# Side-chain swaps in a minibinder against a GTP-eEF1A C-terminal domain-containing protein

The target is a GTP-eEF1A C-terminal domain-containing protein from Mesangiospermae.

Target sequence: MLIMSLHAANPIGAFTEFNAQLQILELLDNAIFTAGYKAVLHIHSVVEECEIVDLIEEIDMKKAKVTDPKKKKSKRKPLFVKNGAVVVCRVQVTNLICIEKFSDFPQLGRFTLRTEGKTIAVGKVVDVPPVGRSTFSA

Starting binder: SNDHDDDDVELEEAYEAYQEAVKEFLEIQKAKAEGRVSEEEFEKAEEELLDAFLRLIEVLERN

The two are predicted to dock like this:
């Protein structure tokens, strides 16, 4: 690919939304993790407020390979998850940030989430909007 | 399949290593909140946890 529209809405791969795989560690006060959850994203040198806008899938790490060799059998979105869960979710940040898929640029696609100074999740970026958009379609 | 059985062993090992990293991190985070560990110790444990998580996901994606 020789030509890219680098001067569209996102000329340097900056986004306000991305999909991620997260390991939930220990939420404050035994809270639950659901859409609407607010946290602070720490990714490379960036610190930004974020919100979980959608829980897409919960992964059972011990059973994932047995139950789904080609396609995920779980078609239902989780309503919430608790400490120790691994989830695929959509994250929205307040301001545009430089972020990339972990598979493309590991240092721009690995991150932590914090609440009140405590790390409550670790994760990797698995998808970003198309070039020229700062969000997925919505 | 038999190939999936070998991947299951690798996945189990990666998962166990990750579980140990989580346990260590949570202990270090509690100790930091109590003033018993340095910021450097905390940051190292956080990085090790993230490394263990990313390795676990890599194993999952390899099948």
């Amino acid at each position: 690919m020789l030509i890219m529209s680098l001067h569209a809405a996102n000329p340097i791969g900056a986004f306000t939304e991305f999909n991620a795989q997260l390991q939930i560690l220990e939420l404050l006060d035994n809270a639950i993790f659901t859409a609407g959850y607010k946290a602070v994203l720490h990714i490379h040198s960036v610190v930004e407020e974020c919100e979980i806008v959608d829980l897409i899938e919960e992964i059972d790490m011990k059973k994932a390979k047995v139950t789904d060799p080609k396609k995920k059998k779980s078609k239902r979105k989780p309503l919430f998850v608790k400490n120790g869960a691994v989830v695929v979710c959509r994250v929205q940040v307040t301001n545009l940030i430089c972020i990339e898929k972990f598979s493309d640029f590991p240092q721009l696609g690995r991150f932590t989430l914090r609440t009140e100074g405590k790390t409550i999740a670790v994760g990797k970026v698995v998808d970003v909007p198309p070039v020229g958009r700062s969000t997925f379609s919505a | 399949s038999n190939d999936h059985d070998d991947d299951d062993v690798e996945l189990e090992e990666a998962y166990e290593a990750y579980q140990e990293a989580v346990k260590e991190f949570l202990e270090i985070q509690k100790a930091k909140a109590e003033g018993r560990v340095s910021e450097e110790e905390f940051e190292k444990a956080e990085e090790e946890l993230l490394d263990a998580f990313l390795r676990l996901i890599e194993v999952l994606e390899r099948n």

All structures and outcomes here are computed predictions, with no experimental confirmation.

## Helix 2 and its neighbors on helix 1

The first mutant combines the binder swaps H4R and E61L. His4 has no stable target contact, while Glu61 forms a salt bridge with target Lys124. Set against the starting design, the mutant is indistinguishable in predicted binding. Arg4 remains free and Leu61 only grazes target Gln21, suggesting that the bridge is dispensable. The start remains the working design, which changes only when a mutant improves on it.

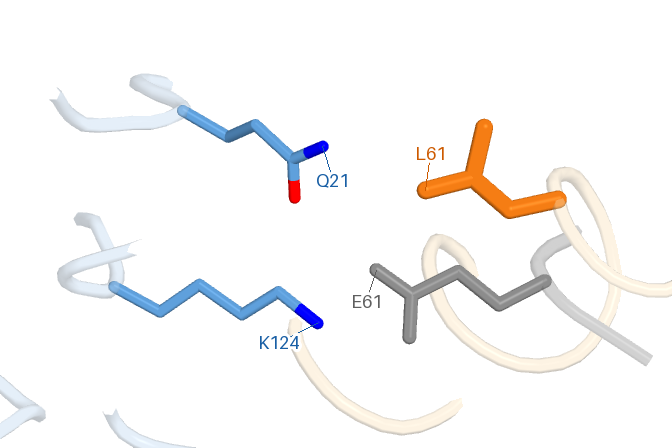
E61L near target Gln21 and Lys124, with the old side chain gray, the new one orange and target residues blue. These views use one predicted model apiece and draw its polar contacts as dashes; some don't hold up in repeat predictions, and the text doesn't count them.

The next mutant carries E12A, Y15D, F53E and L60M. Glu12 has no steady partner; Tyr15 rests on target Lys62, Phe53 on target Gln23, Val122 and Gly123, and Leu60 on target Met61 and Ala64. The predicted result is a large loss of binding. No reliable pose emerges. Burying a charge in place of Phe53 is a plausible cause, though no swap is isolated.

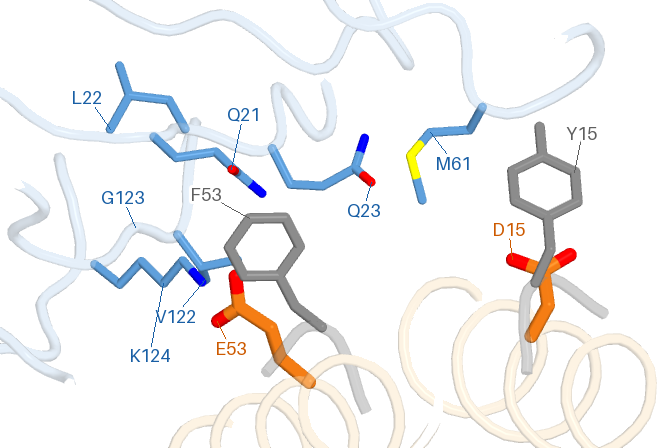
F53E and Y15D, with target residues including Gln23, Met61 and Val122.

Y15R and E47A replace the ring against target Lys62 and a salt bridge to target Arg110. Modelled binding is on par with the working design. Arg15 hydrogen-bonds to the backbone of target Met61, Ala47 hardly reaches Arg110, and binder Leu50 gains contact with target Gly123. The new contacts may offset those lost.

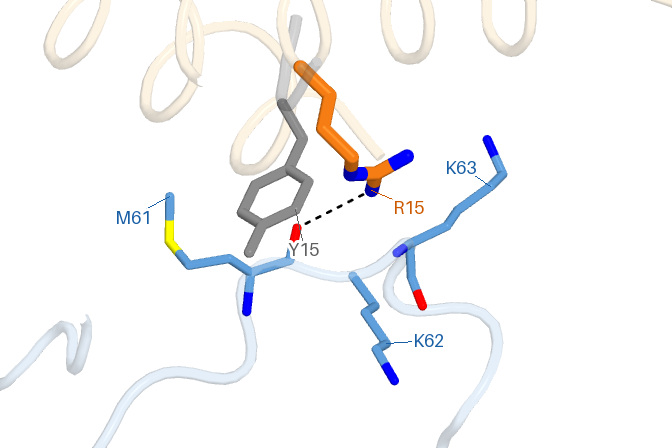
Y15R beside target Met61, Lys62 and Lys63.

F53Y and L54W enlarge adjacent residues: Phe53, against target Gln23, Val122 and Gly123, and Leu54, against target Phe102, Arg110 and Lys124. The binder bearing both is predicted to fall far short of the working design. It cannot be placed with confidence, perhaps because this patch lacks room for the added hydroxyl, the indole or both.

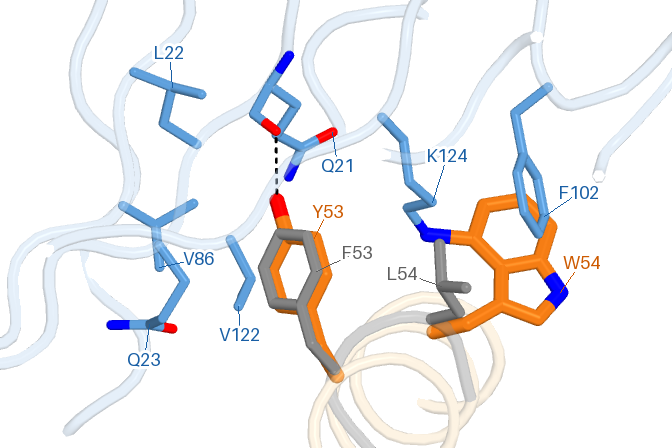
F53Y and L54W among target residues including Gln23, Phe102 and Val122.

D7E, D8V, L49R and L60I span both helices. Asp7 brushes target Lys65, Asp8 has no stable contact, Leu49 sits on target Leu25 and Val122, and Leu60 meets target Met61 and Ala64. With these swaps, predicted binding weakens greatly. The pose is uncertain, but a charged arginine would suit the nonpolar partners of position 49 poorly.

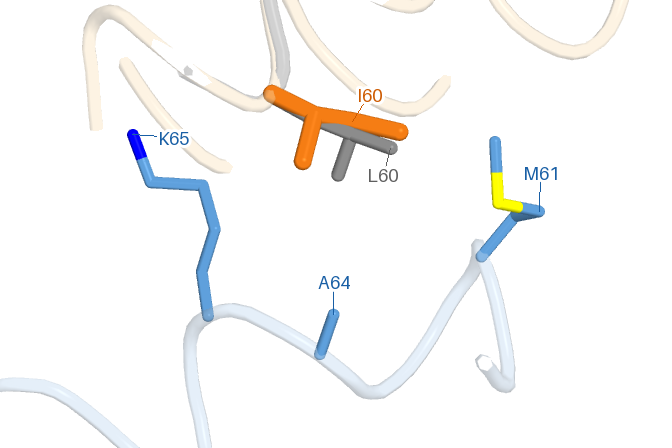
L60I near target Met61, Ala64 and Lys65, with the mutant laid onto the working design's pose.

Q29R and L49K alter Gln29, which lies against target Lys118 and hydrogen-bonds to the backbone of target Thr119, and Leu49, which covers target Leu25 and Val122. Compared with the working design, computed binding is far inferior. No dependable pose results. Both mutants with a positive charge at position 49 fare badly, suggesting a need for a hydrophobic residue, although each includes other swaps.

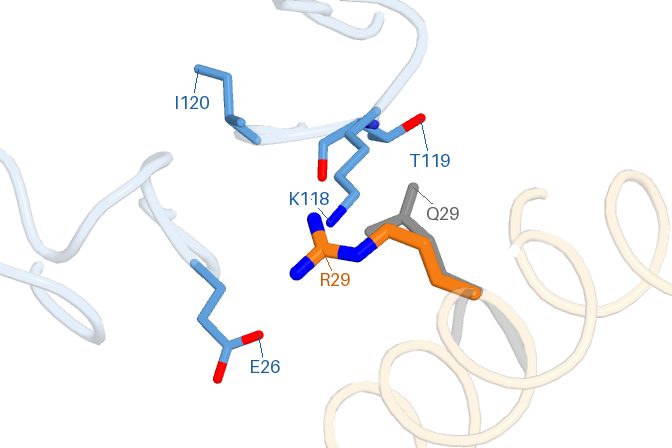
Q29R near target Glu26, Lys118 and Thr119, overlaid on the working design's pose.

L54F and L60E replace the leucine against target Phe102, Arg110 and Lys124 and the one against target Met61 and Ala64. The prediction for binding is a loss. Phe54 keeps its partners and adds target Gly123, whereas Glu60 retains only Ala64. Elsewhere, binder Leu50 gains target Thr112 and binder Leu26 loses target Glu26. Reduced hydrophobic cover of target Met61 may be responsible, though bulk at position 54 could contribute.

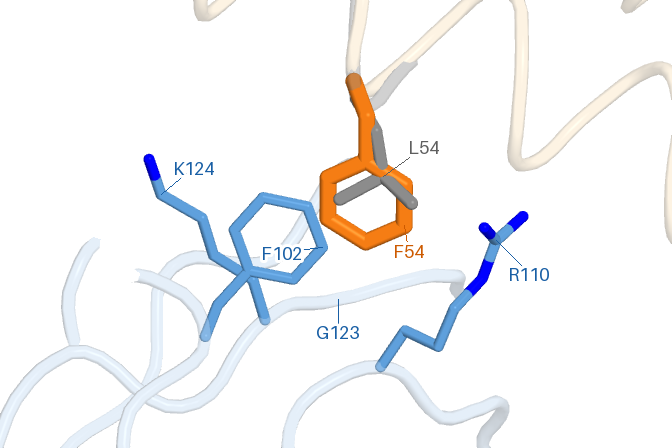
L54F with target Phe102, Arg110, Gly123 and Lys124.

## Around target Arg110 to Lys118 and Ile59 to Lys65

A33F and L50M change Ala33, which has no steady contact, and Leu50, which lies on target Arg110 and Val122. This mutant's predicted binding is stronger, and it becomes the working design. Phe33 reaches target Gly117 and Lys118, while Met50 keeps both partners and adds target Phe111. The ring may extend the interface and the flexible methionine may fit the strand better, but their contributions cannot be separated.

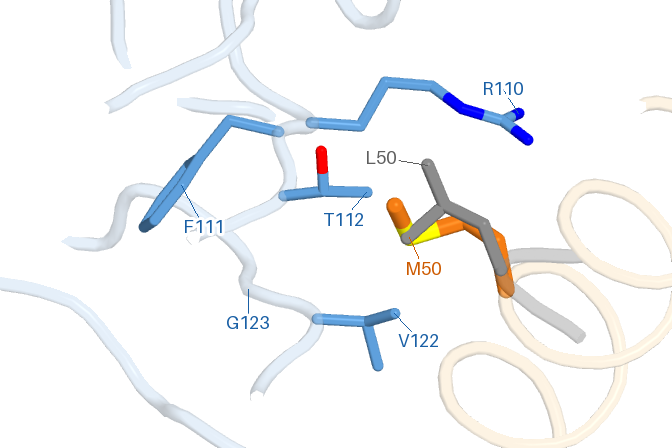
L50M with target residues including Arg110, Phe111 and Val122.

D3N and E12D lie early in helix 1. Asp3 has no stable partner, while Glu12 now forms a salt bridge with target Lys65. The binder bearing these swaps is predicted to perform like the working design. Neither new residue holds a target contact, so this peripheral bridge probably adds little.

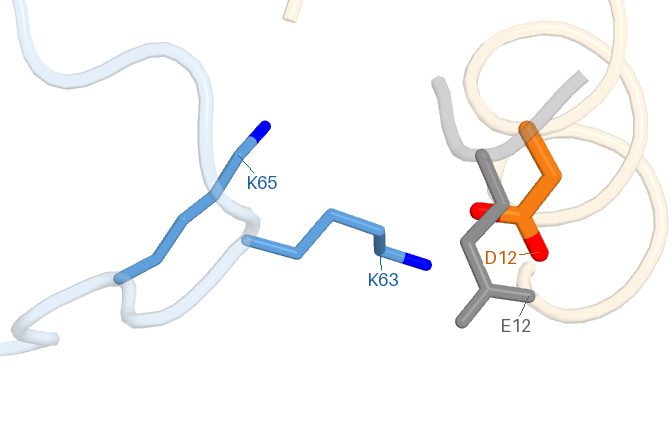
E12D near target Lys63 and Lys65.

F42W and L60M sit toward opposite ends of helix 2. Phe42 skims target Arg114 and Thr119, and Leu60 contacts target Met61. When both are introduced, modelled binding improves, and they are carried forward. Trp42 settles against Arg114 and Met60 stays on Met61. A broad indole can pair well with arginine, which may explain the gain, though Met60 could also help.

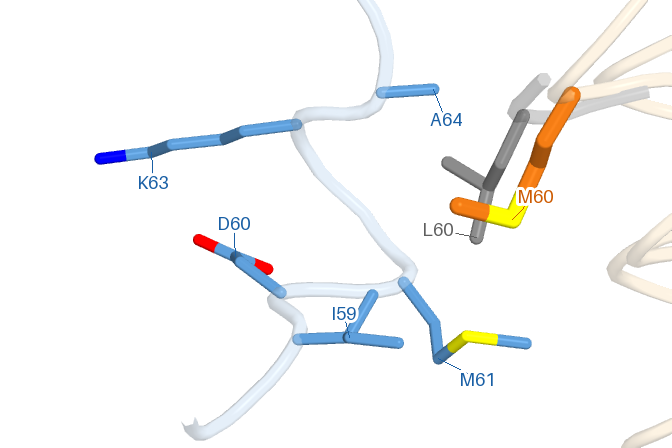
L60M with target residues including Ile59, Met61 and Ala64.

L54I and M60F alter Leu54, still against target Phe102, Arg110 and Lys124, and Met60, against target Met61. Set beside the working design, the mutant shows much the same predicted binding. Ile54 loses Lys124, Phe60 adds target Ile59, and binder Glu61 gains a hydrogen bond to target Gln21. Both sites stay hydrophobic, and the small changes may balance.

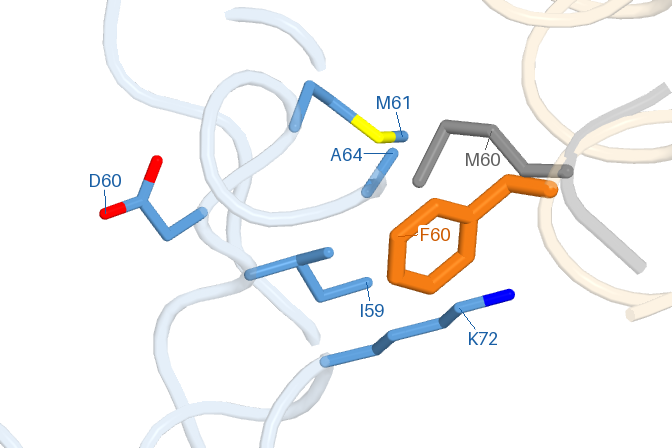
M60F with target residues including Ile59, Met61 and Ala64.

## The surface around target Leu25, Arg110 and Thr119

F25L and L26M change Phe25, which covers target Leu25 and Thr119, and Leu26, which meets target Glu26. The computed effect on binding is a loss. The new leucine only grazes target Leu25, and the methionine scarcely reaches target Glu26. Looser packing along this part of helix 1 is the likely reason.

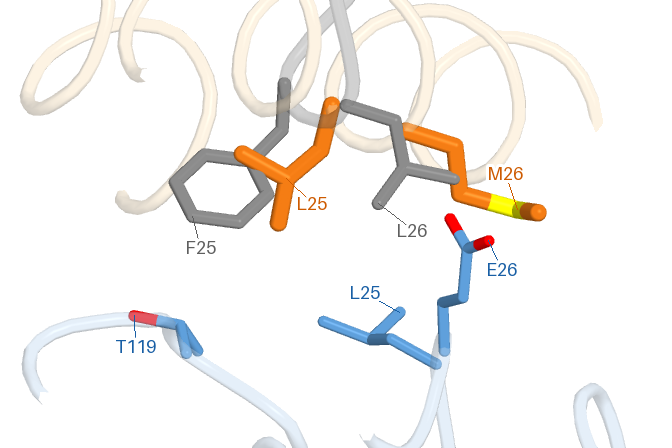
F25L and L26M facing target Leu25, Glu26 and Thr119.

E46Y, E47R, D51P and L54A all fall in helix 2. Glu46 touches target Thr112, forms a salt bridge with target Arg114 and hydrogen-bonds to target Thr119. Glu47 and Asp51 pair with target Arg110, and Leu54 contacts target Phe102, Arg110 and Lys124. This binder is predicted to underperform the working design by a wide margin. Its placement is unreliable. Lost salt bridges, repulsion from Arg110, a helix-disrupting proline and reduced packing could all contribute.

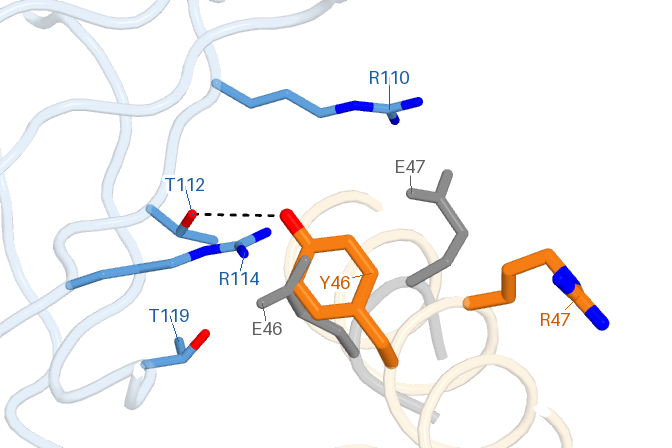
E46Y and E47R with target Arg110, Thr112, Arg114 and Thr119.

Another mutant combines Y15F, Q29L, E46W and L54T. Tyr15 contacts target Met61 and Lys62, Gln29 target Lys118 and Thr119, Glu46 target Thr112, Arg114 and Thr119, and Leu54 target Phe102, Arg110 and Lys124. These swaps sharply weaken predicted binding. No trustworthy pose is available to explain this, but removing both hydrogen bonds to Thr119 and the bridge to Arg114 is plausibly costly.

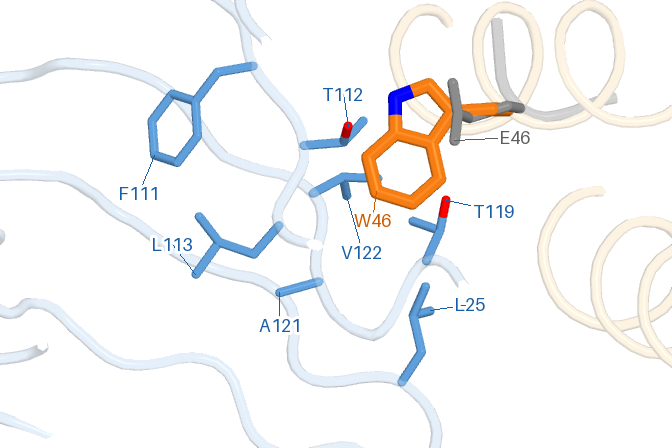
E46W near target Leu25, Thr112, Thr119 and Val122, overlaid on the working design's pose.

## Early helix 1 and the patch around target Gln23

D8K, Y18W, V22T and I57L come together. Asp8 brushes target Lys65, Tyr18 lies against and hydrogen-bonds to target Gln23, Val22 now only grazes target Leu25, and Ile57 contacts target Gln21, Met61 and Lys124. Against the working design, predicted binding is superior, and all four swaps are kept. Trp18 preserves the Gln23 interactions and adds target Met61 and Val86, while Thr22 supplies another hydrogen bond to Gln23. Lys8 has no steady contact, and Leu57 keeps the same partners. Wider packing and the added hydrogen bond are likely contributors, though neither is tested alone.

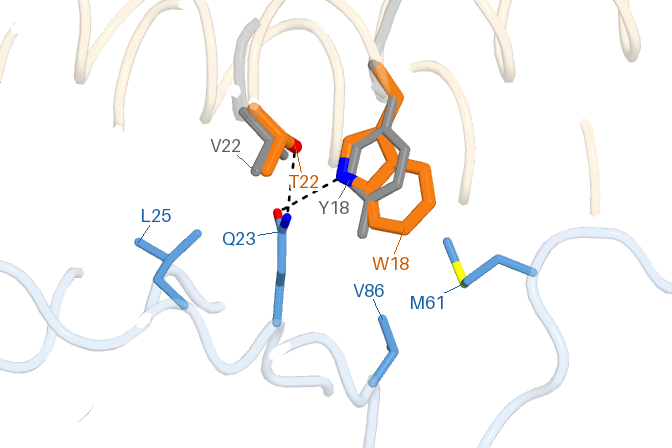
Y18W and V22T with target Gln23, Leu25, Met61 and Val86.

H4Y and D5E replace two residues without stable target contacts. The prediction for binding is essentially no change. Neither new side chain engages the target, probably because this end of the helix lies outside the interface.

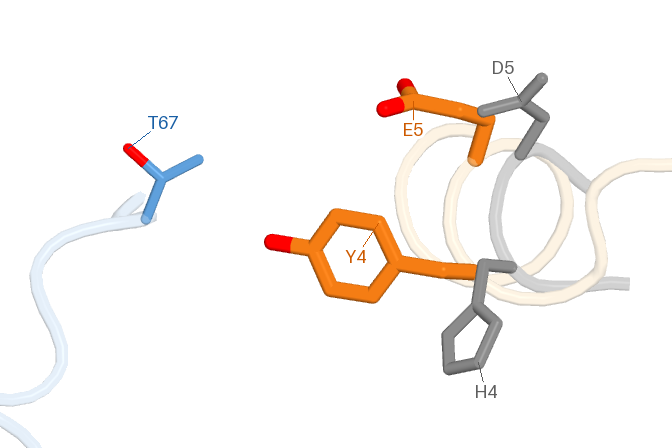
H4Y and D5E, shown with target Thr67.

## The whole interface

The best design carries D8K, Y18W, V22T, A33F, F42W, L50M, I57L and L60M. Its interface is confidently modelled, and its predicted binding is far better than that of the start.

Final binder: SNDHDDDKVELEEAYEAWQEATKEFLEIQKAKFEGRVSEEEWEKAEEELMDAFLRLLEVMERN

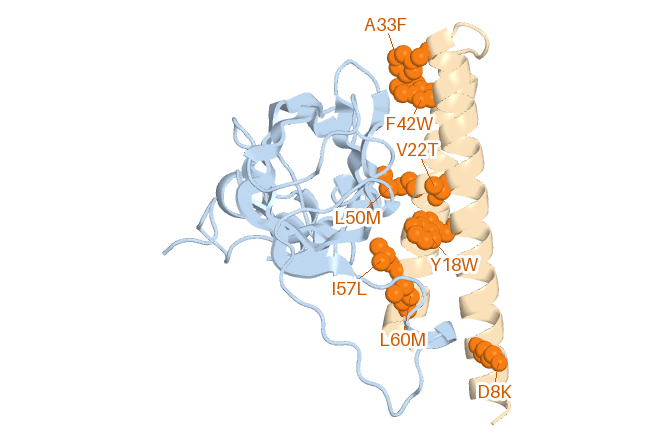
The final complex, with the target pale blue, the binder pale orange and side chains that differ from the start as orange spheres.

The predictions favor a hydrophobic center, with binder Phe25, Leu49, Met50 and Phe53 covering the surface around target Leu25 and Val122. They also favor a medium-sized aliphatic residue at binder position 54 and nonpolar residues at 56, 57 and 60 around target Met61. Polar contacts border this center: binder Gln29 and Glu46 hold target Thr119, Glu46 pairs with target Arg114, and Asp51 with target Arg110. The improved designs add aromatics at 18, 33 and 42 and a hydrogen-bonding threonine at 22, each supported only in combination with other swaps.

The binder's N-terminus and its salt bridges from positions 12, 47 and 61 appear tolerant of change. On the evidence of combined swaps, the predictions disfavor charge at 49, 53 or 60, extra bulk at 53 and 54 together, a smaller residue at 25, aromatics in place of Glu46, and proline within helix 2.